Engineer: The target is a bacterial acylphosphatase: MAHKPPIARRFLVRGRVQGVGYRYFAQRAANELGVTGFARNLDDGRVEVYAVGPEDKLSQLAGLLHRGPRWADVRGVEEKEAAVQQYGSFRIEA

The starting nanobody, numbered sequentially along its chain, is: EVQLVESGGGVVQPGGSLRLSCAASGFAVRYADMYWYRQAAGIERELIASITISGSTYYVDSVKGRFTISRDNSENTMYLQMNSLRAEDTGLYYCTAEPDASYLPPDTDAFGYWGQGTLVTVSS

In silico complex, binder last:
Amino acid sequence: MAHKPPIARRFLVRGRVQGVGYRYFAQRAANELGVTGFARNLDDGRVEVYAVGPEDKLSQLAGLLHRGPRWADVRGVEEKEAAVQQYGSFRIEA
Amino acid sequence: EVQLVESGGGVVQPGGSLRLSCAASGFAVRYADMYWYRQAAGIERELIASITISGSTYYVDSVKGRFTISRDNSENTMYLQMNSLRAEDTGLYYCTAEPDASYLPPDTDAFGYWGQGTLVTVSS
């Protein structure tokens, strides 16, 4: 393939994942992997991570999201395909 | 360094009210998402309320309509107003914060800070 366009994934993280630095953990991981998108807290206590990048980098990100930061208790990560949208960085959203 | 100090707990009768405080240092509360957790004996800490940098709030169903989270940027303090207290509200109440990284040194490990908690006892 002459061009590999980036793909997008949406991760829904459940557990004790809000107020424990999860969104900062996700942003740091994404920055190291060159992945763009956002992390945000959902009203039901989950964290949503939307990520755009090469498939292998998104797979590495998924592994990190299953682990989470020190204070998190990650009980599950649901992964879904998503439409690619352009972001200049990986942001933390409210 | 980030520190959070909870206060305002005490013993109240069912139906009573308490206001908890979470005094912050090492960051400005206006640039942080902030959270209240509650831990009853023998149970894991549970998230009960949060407030975002933009002021949006979240409450678990068991406290919605009875508890109000707020913050006072000039006092650098977050509050939890607890009304219509019930026996099941008894527990240690903790606050935590997720400051925006742009307002902390990049190498700080400031995430997931917990204070020692403030005890709320609701008994007849």

Analyst: Every structure and every change in binding described here is computed rather than measured.

Engineer: Is the nanobody's G112F mutant worth pursuing for binding?

Analyst: No, it is predicted to bind worse. G112, in the binder's CDR3 loop, just brushes target G19, V20, G21 and W71. With phenylalanine there, the complex has no reliable modelled arrangement, so the explanation is an inference: a large ring probably lacks room so near the target's backbone. The starting sequence remains the working design.

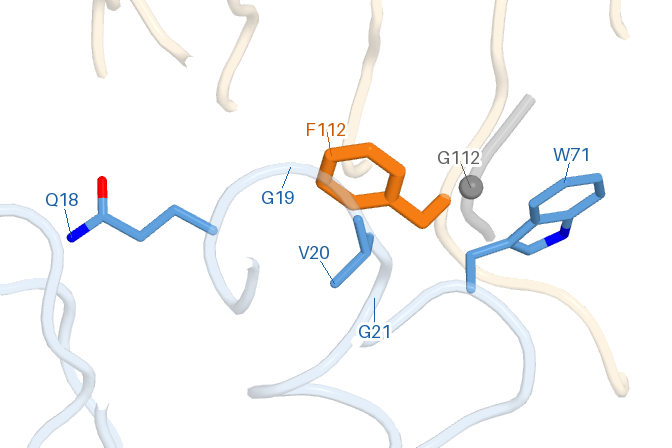
G112F is overlaid on the earlier pose near target G19, V20, G21 and W71, with the old residue gray, the new one orange and the target's residues blue. These views use one predicted model apiece and draw its polar contacts as dashes; some don't hold up in repeat predictions, and the text doesn't count them.

Engineer: What does E98L do to affinity for the target?

Analyst: It reduces the predicted affinity. E98 in CDR3 hydrogen-bonds to the backbone of target G19, V20 and G21, rests against both glycines and forms a salt bridge with target R23. The mutant's contacts are uncertain, but a leucine side chain can supply neither the hydrogen bonds nor the charge.

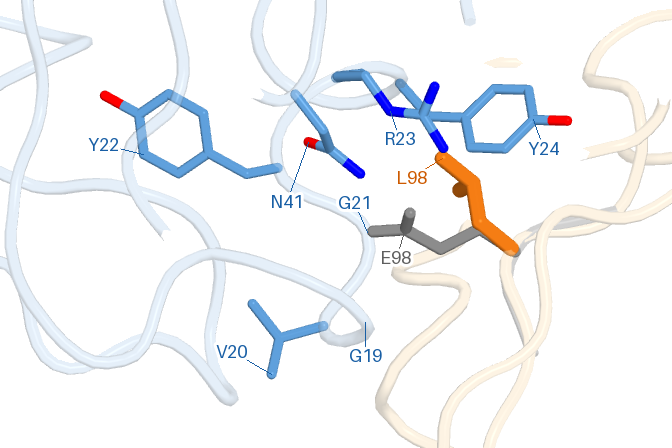
E98L is superimposed on the earlier pose beside target G19, V20, G21 and R23.

Engineer: Up, down or flat: binding after E98Q?

Analyst: Down, as computed. Glutamine keeps roughly the shape of glutamate and can still hydrogen-bond, yet no dependable binding geometry emerges. That suggests the charge itself matters, since a carboxylate can both pair with target R23 and accept bonds from several backbone NH groups.

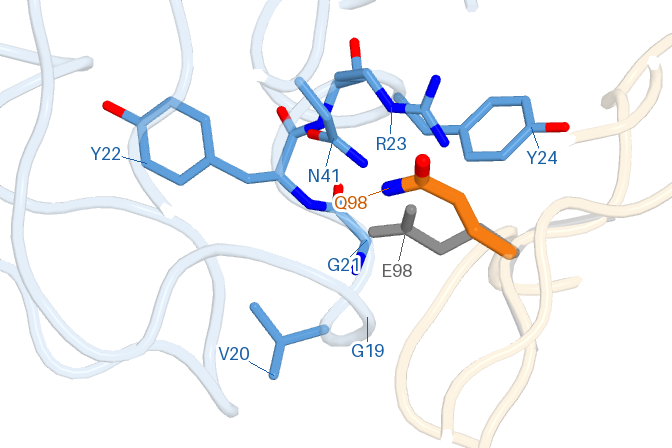
E98Q is set on the earlier pose, with target G19 through Y24 and N41 drawn.

Engineer: True or false: compared with the working design, G112I changes binding very little.

Analyst: False; predicted binding deteriorates. Isoleucine branches right next to the backbone, adding bulk where glycine lies close to the target's G19 to G21 loop. The mutant's placement is doubtful, but crowding or a loss of glycine's backbone freedom could account for the result.

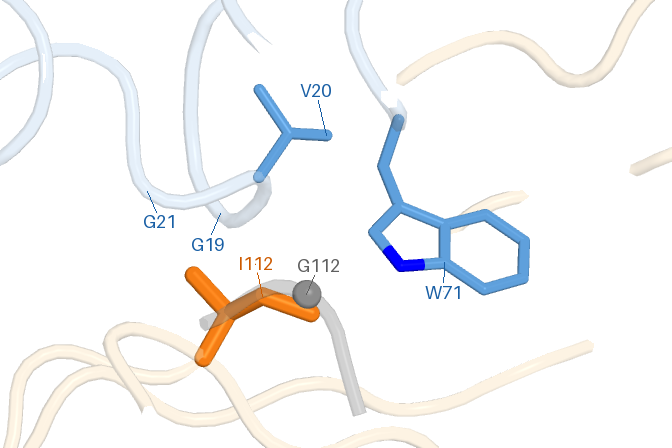
G112I is shown with target G19, V20, G21 and W71.

Engineer: Evaluate the effect of Y58F on affinity.

Analyst: Modelled affinity decreases. Y58, in the binder's CDR2, lies against target D43 and D44, and the swap removes only its hydroxyl. That group has no hydrogen bond to the target and the mutant cannot be placed reliably, so the contacts do not explain the loss. A wholly nonpolar ring may be a poorer neighbour for two aspartates.

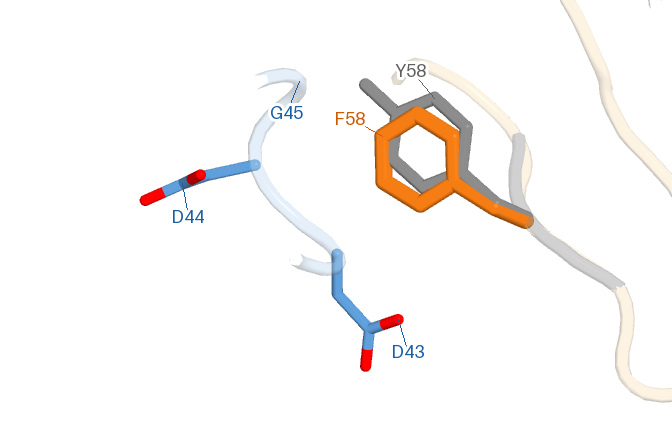
Y58F is overlaid on the earlier pose next to target D43, D44 and G45.

Engineer: Is Y35K worth pursuing?

Analyst: No, it is expected to bind worse. Y35 in CDR1 sits against target Q18 and G19 and hydrogen-bonds to target R23 and N41. Where lysine would settle is unclear, but it gives up the flat ring and brings a positive charge toward R23, and either could hurt.

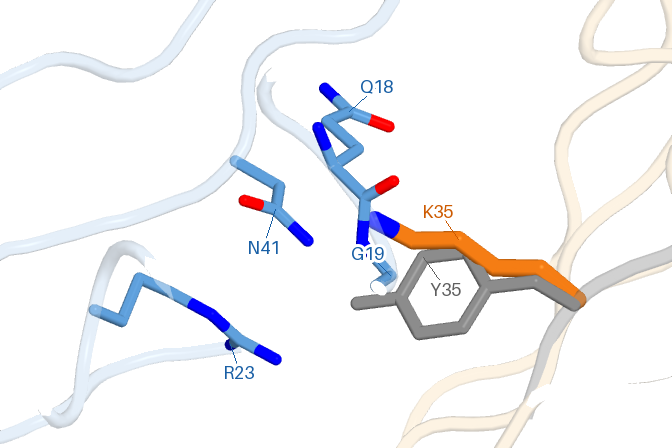
Y35K is placed on the earlier pose among target Q18, G19, R23 and N41.

Engineer: What does P99W do to affinity?

Analyst: It lowers it in the prediction. P99 in CDR3 hydrogen-bonds to target Y24 through its backbone, and the mutant yields no trustworthy contacts to compare. Proline restricts the chain immediately after binder E98, so a bulky, less constrained tryptophan may disturb how that stretch meets the target.

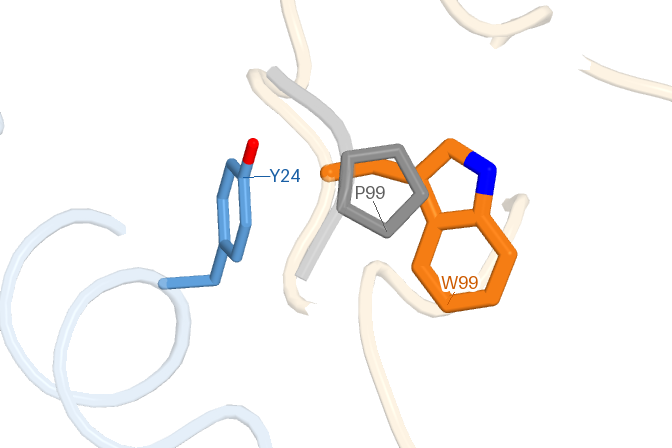
P99W is superimposed on the earlier pose beside target Y24.

Engineer: Is binding up, down or flat after Y58E?

Analyst: Down, by prediction. The swap replaces the ring lying against target D43 and D44 with a negative side chain. Repulsion is a plausible cause, along with lost packing, though the modelled complex is too uncertain to show either. The working design is still the starting sequence.

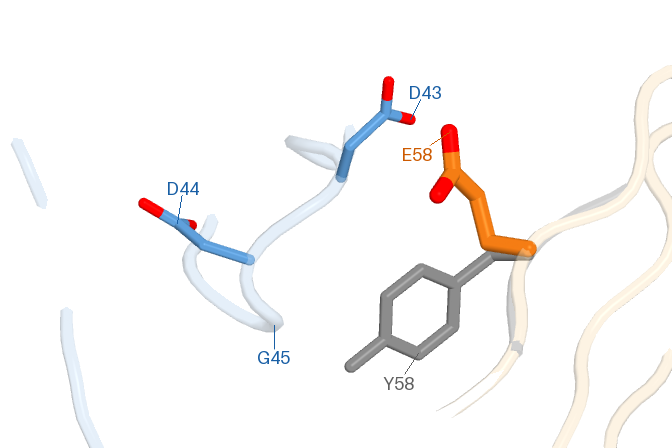
Y58E is set on the earlier pose near target D43, D44 and G45.

Engineer: True or false: A110E makes very little difference to binding.

Analyst: False; predicted binding improves. A110 in CDR3 has no consistent contact with the target, whereas glutamate reaches target R70 and forms a salt bridge. The gain probably comes from adding a complementary charge at a position with no contact to sacrifice. A110E joins the working design.

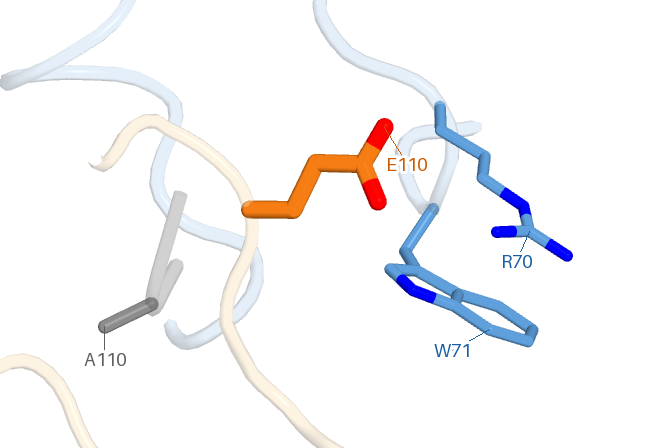
A110E is shown with target R70 and W71, the previous binder overlaid on the new pose.

Engineer: Evaluate the effect of E98S on that design's affinity.

Analyst: Computed affinity decreases sharply. Serine is neutral and probably too short to span the target's G19 to G21 backbone and R23 as glutamate does. No convincing bound arrangement is found, and E98 stays.

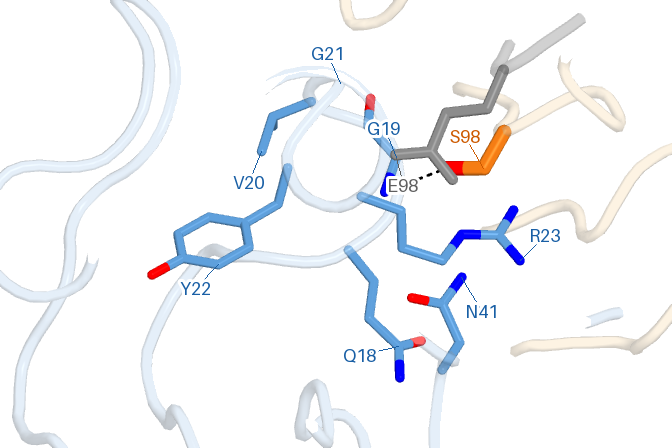
E98S appears with target G19, V20, G21, R23 and their neighbours.

Engineer: With A110E in place, is Y35K worth pursuing?

Analyst: No, it is predicted to bind far worse than the working design. Here binder Y35 rests on target Q18 and G19 and hydrogen-bonds to target N41. The lysine mutant again has no settled geometry, and the added glutamate apparently cannot make up for replacing this tyrosine.

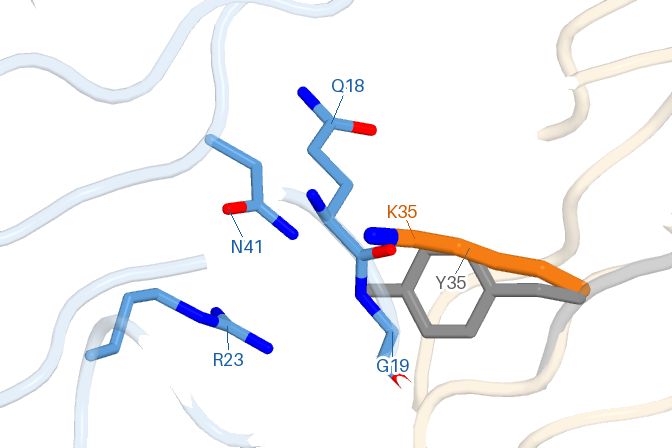
Y35K is overlaid on the earlier pose, surrounded by target Q18, G19, R23 and N41.

Engineer: What does A101P do to affinity?

Analyst: It raises the predicted affinity. A101 in CDR3 lies against target Y24 and makes a backbone hydrogen bond to it. Proline keeps the packing but loses that bond, and the bond from binder P99 to Y24 also goes, while binder W114 gains a contact with target R16.

Those contacts alone do not clearly explain the improvement. Proline may stiffen the loop in a shape suited to binding, outweighing the lost bonds. The working design now carries A101P and A110E.

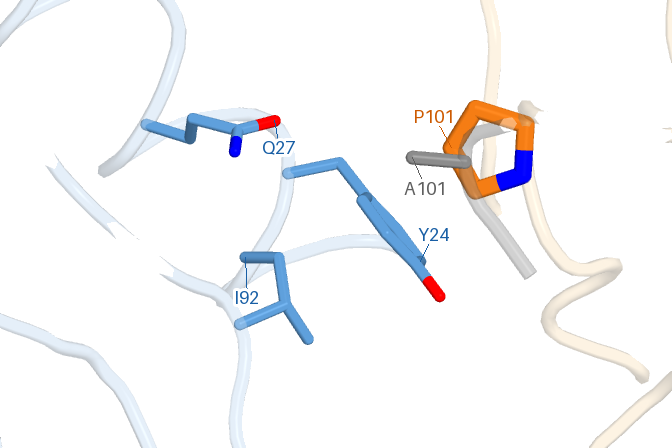
A101P is shown with target Y24, Q27 and I92.

Engineer: Up, down or flat: binding after E98Y?

Analyst: Far down, as modelled. Tyrosine puts a large neutral ring where glutamate bonds to the target's G19 to G21 backbone and pairs with R23. Its own contacts cannot be assigned with confidence. Leucine, glutamine, serine and tyrosine differ widely in size and polarity, so the missing carboxylate is the simplest shared explanation.

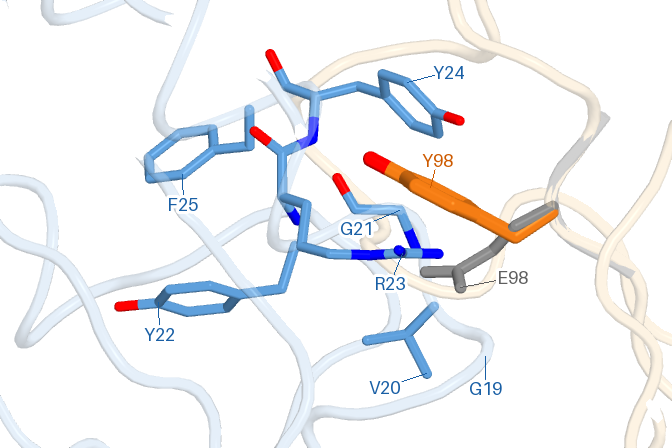
E98Y is placed on the earlier pose alongside target G19 through F25.

Engineer: True or false: G112Q leaves binding about where the working design has it.

Analyst: False; computed binding deteriorates greatly. Glycine's light contact with target G19, V20, G21 and W71 gives way to a poorly defined complex. Glutamine is polar and flexible, unlike phenylalanine or isoleucine, which points to side-chain bulk or backbone shape as the problem more than hydrophobicity.

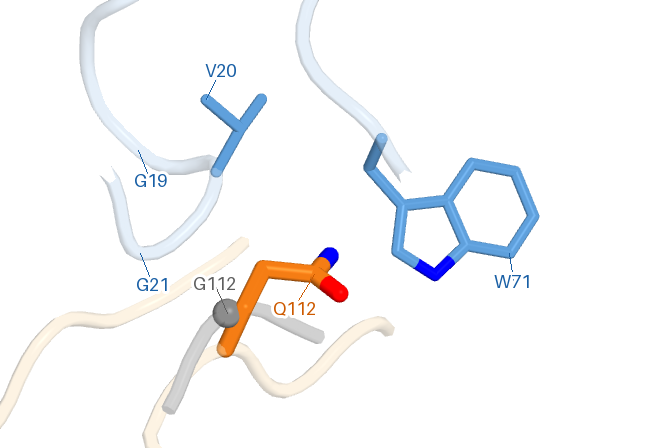
G112Q appears beside target G19, V20, G21 and W71.

Engineer: Evaluate what Y35E does to affinity.

Analyst: Predicted affinity falls steeply. The swap removes the ring that lies on target Q18 and G19 and the hydroxyl that bonds to target N41, and no credible replacement contacts emerge. Since both positive and negative substitutes lose ground, the site probably depends on tyrosine's shape and hydrogen bonding.

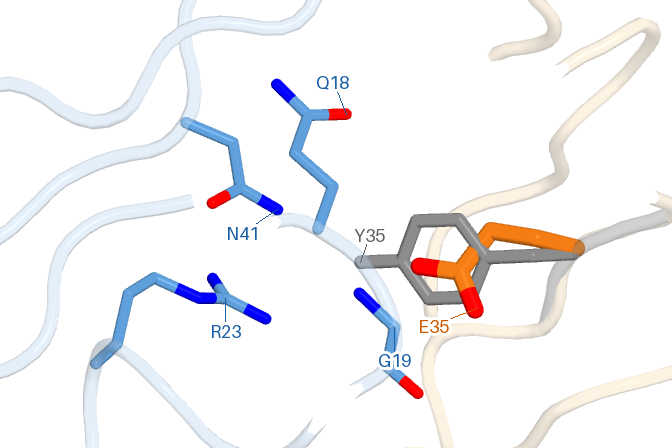
Y35E is superimposed on the earlier pose with target Q18, G19, R23 and N41.

Engineer: Is the G112Y mutant worth pursuing?

Analyst: No, it is expected to bind much worse. Its position on the target is unresolved, but tyrosine presumably meets the same shortage of room where glycine skims the target's G19 to G21 loop and W71. The working design keeps G112.

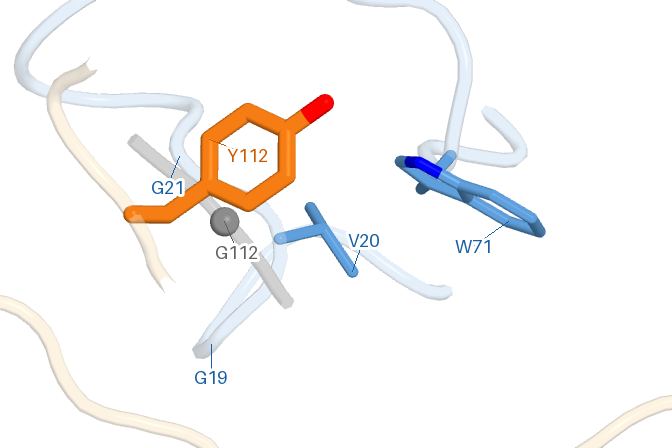
G112Y is shown next to target G19, V20, G21 and W71.

Engineer: What does Y58R do to affinity?

Analyst: It raises the predicted affinity by a large margin. In the working design, Y58 simply rests against target D43. Arginine keeps that contact, adds a salt bridge to D43 and hydrogen-bonds to target Q18 and the backbone of target L42. Binder E98 also gains packing against target Y24.

A long, positive side chain with several hydrogen-bond donors seems to suit this acidic patch, which fits the losses with nonpolar phenylalanine and negative glutamate. Y58R is carried forward.

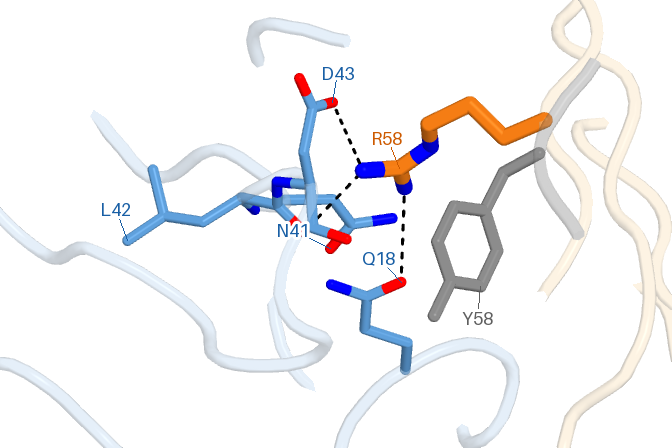
Y58R is shown with target Q18, N41, L42 and D43.

Engineer: Which design ranks best overall?

Analyst: The one combining Y58R, A101P and A110E, which is predicted to bind far better than the start and has a confidently modelled interface: EVQLVESGGGVVQPGGSLRLSCAASGFAVRYADMYWYRQAAGIERELIASITISGSTRYVDSVKGRFTISRDNSENTMYLQMNSLRAEDTGLYYCTAEPDPSYLPPDTDEFGYWGQGTLVTVSS

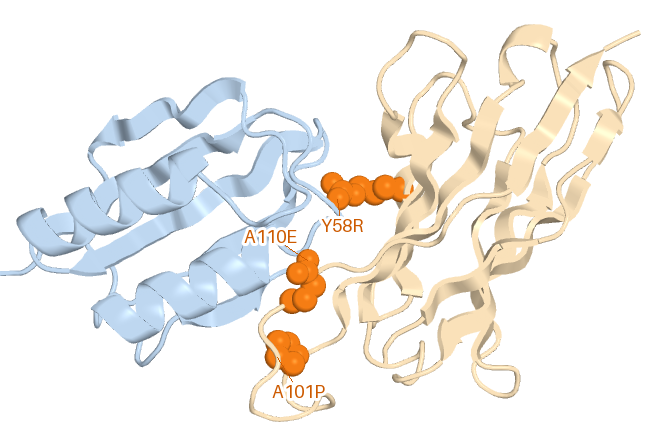
The whole complex is shown with the target pale blue, the binder pale orange and the side chains from Y58R, A101P and A110E as orange spheres.

Engineer: What does this target want from a binder?

Analyst: The predictions favor a close, polar fit around the target's Q18 to G21 loop and R23. On the binder, that means glutamate at 98 for backbone hydrogen bonds and a salt bridge, tyrosine at 35 for packing and hydrogen bonding, and glycine at 112, where space appears tight. Binder D33, Y37, T96, F111 and W114 also contact the target, though no swap tests them.

Around that core, they favor arginine at binder position 58, facing target D43, and prolines at 99 and 101, near target Y24. Glutamate is favored at 110, although its partner varies: it pairs with target R70 when introduced, but hydrogen-bonds to target W71 instead in the best design.

They argue against removing the charge at 98, exchanging the ring at 35 for a charged chain, adding bulk at 112, putting tryptophan at 99, or using phenylalanine or glutamate at 58.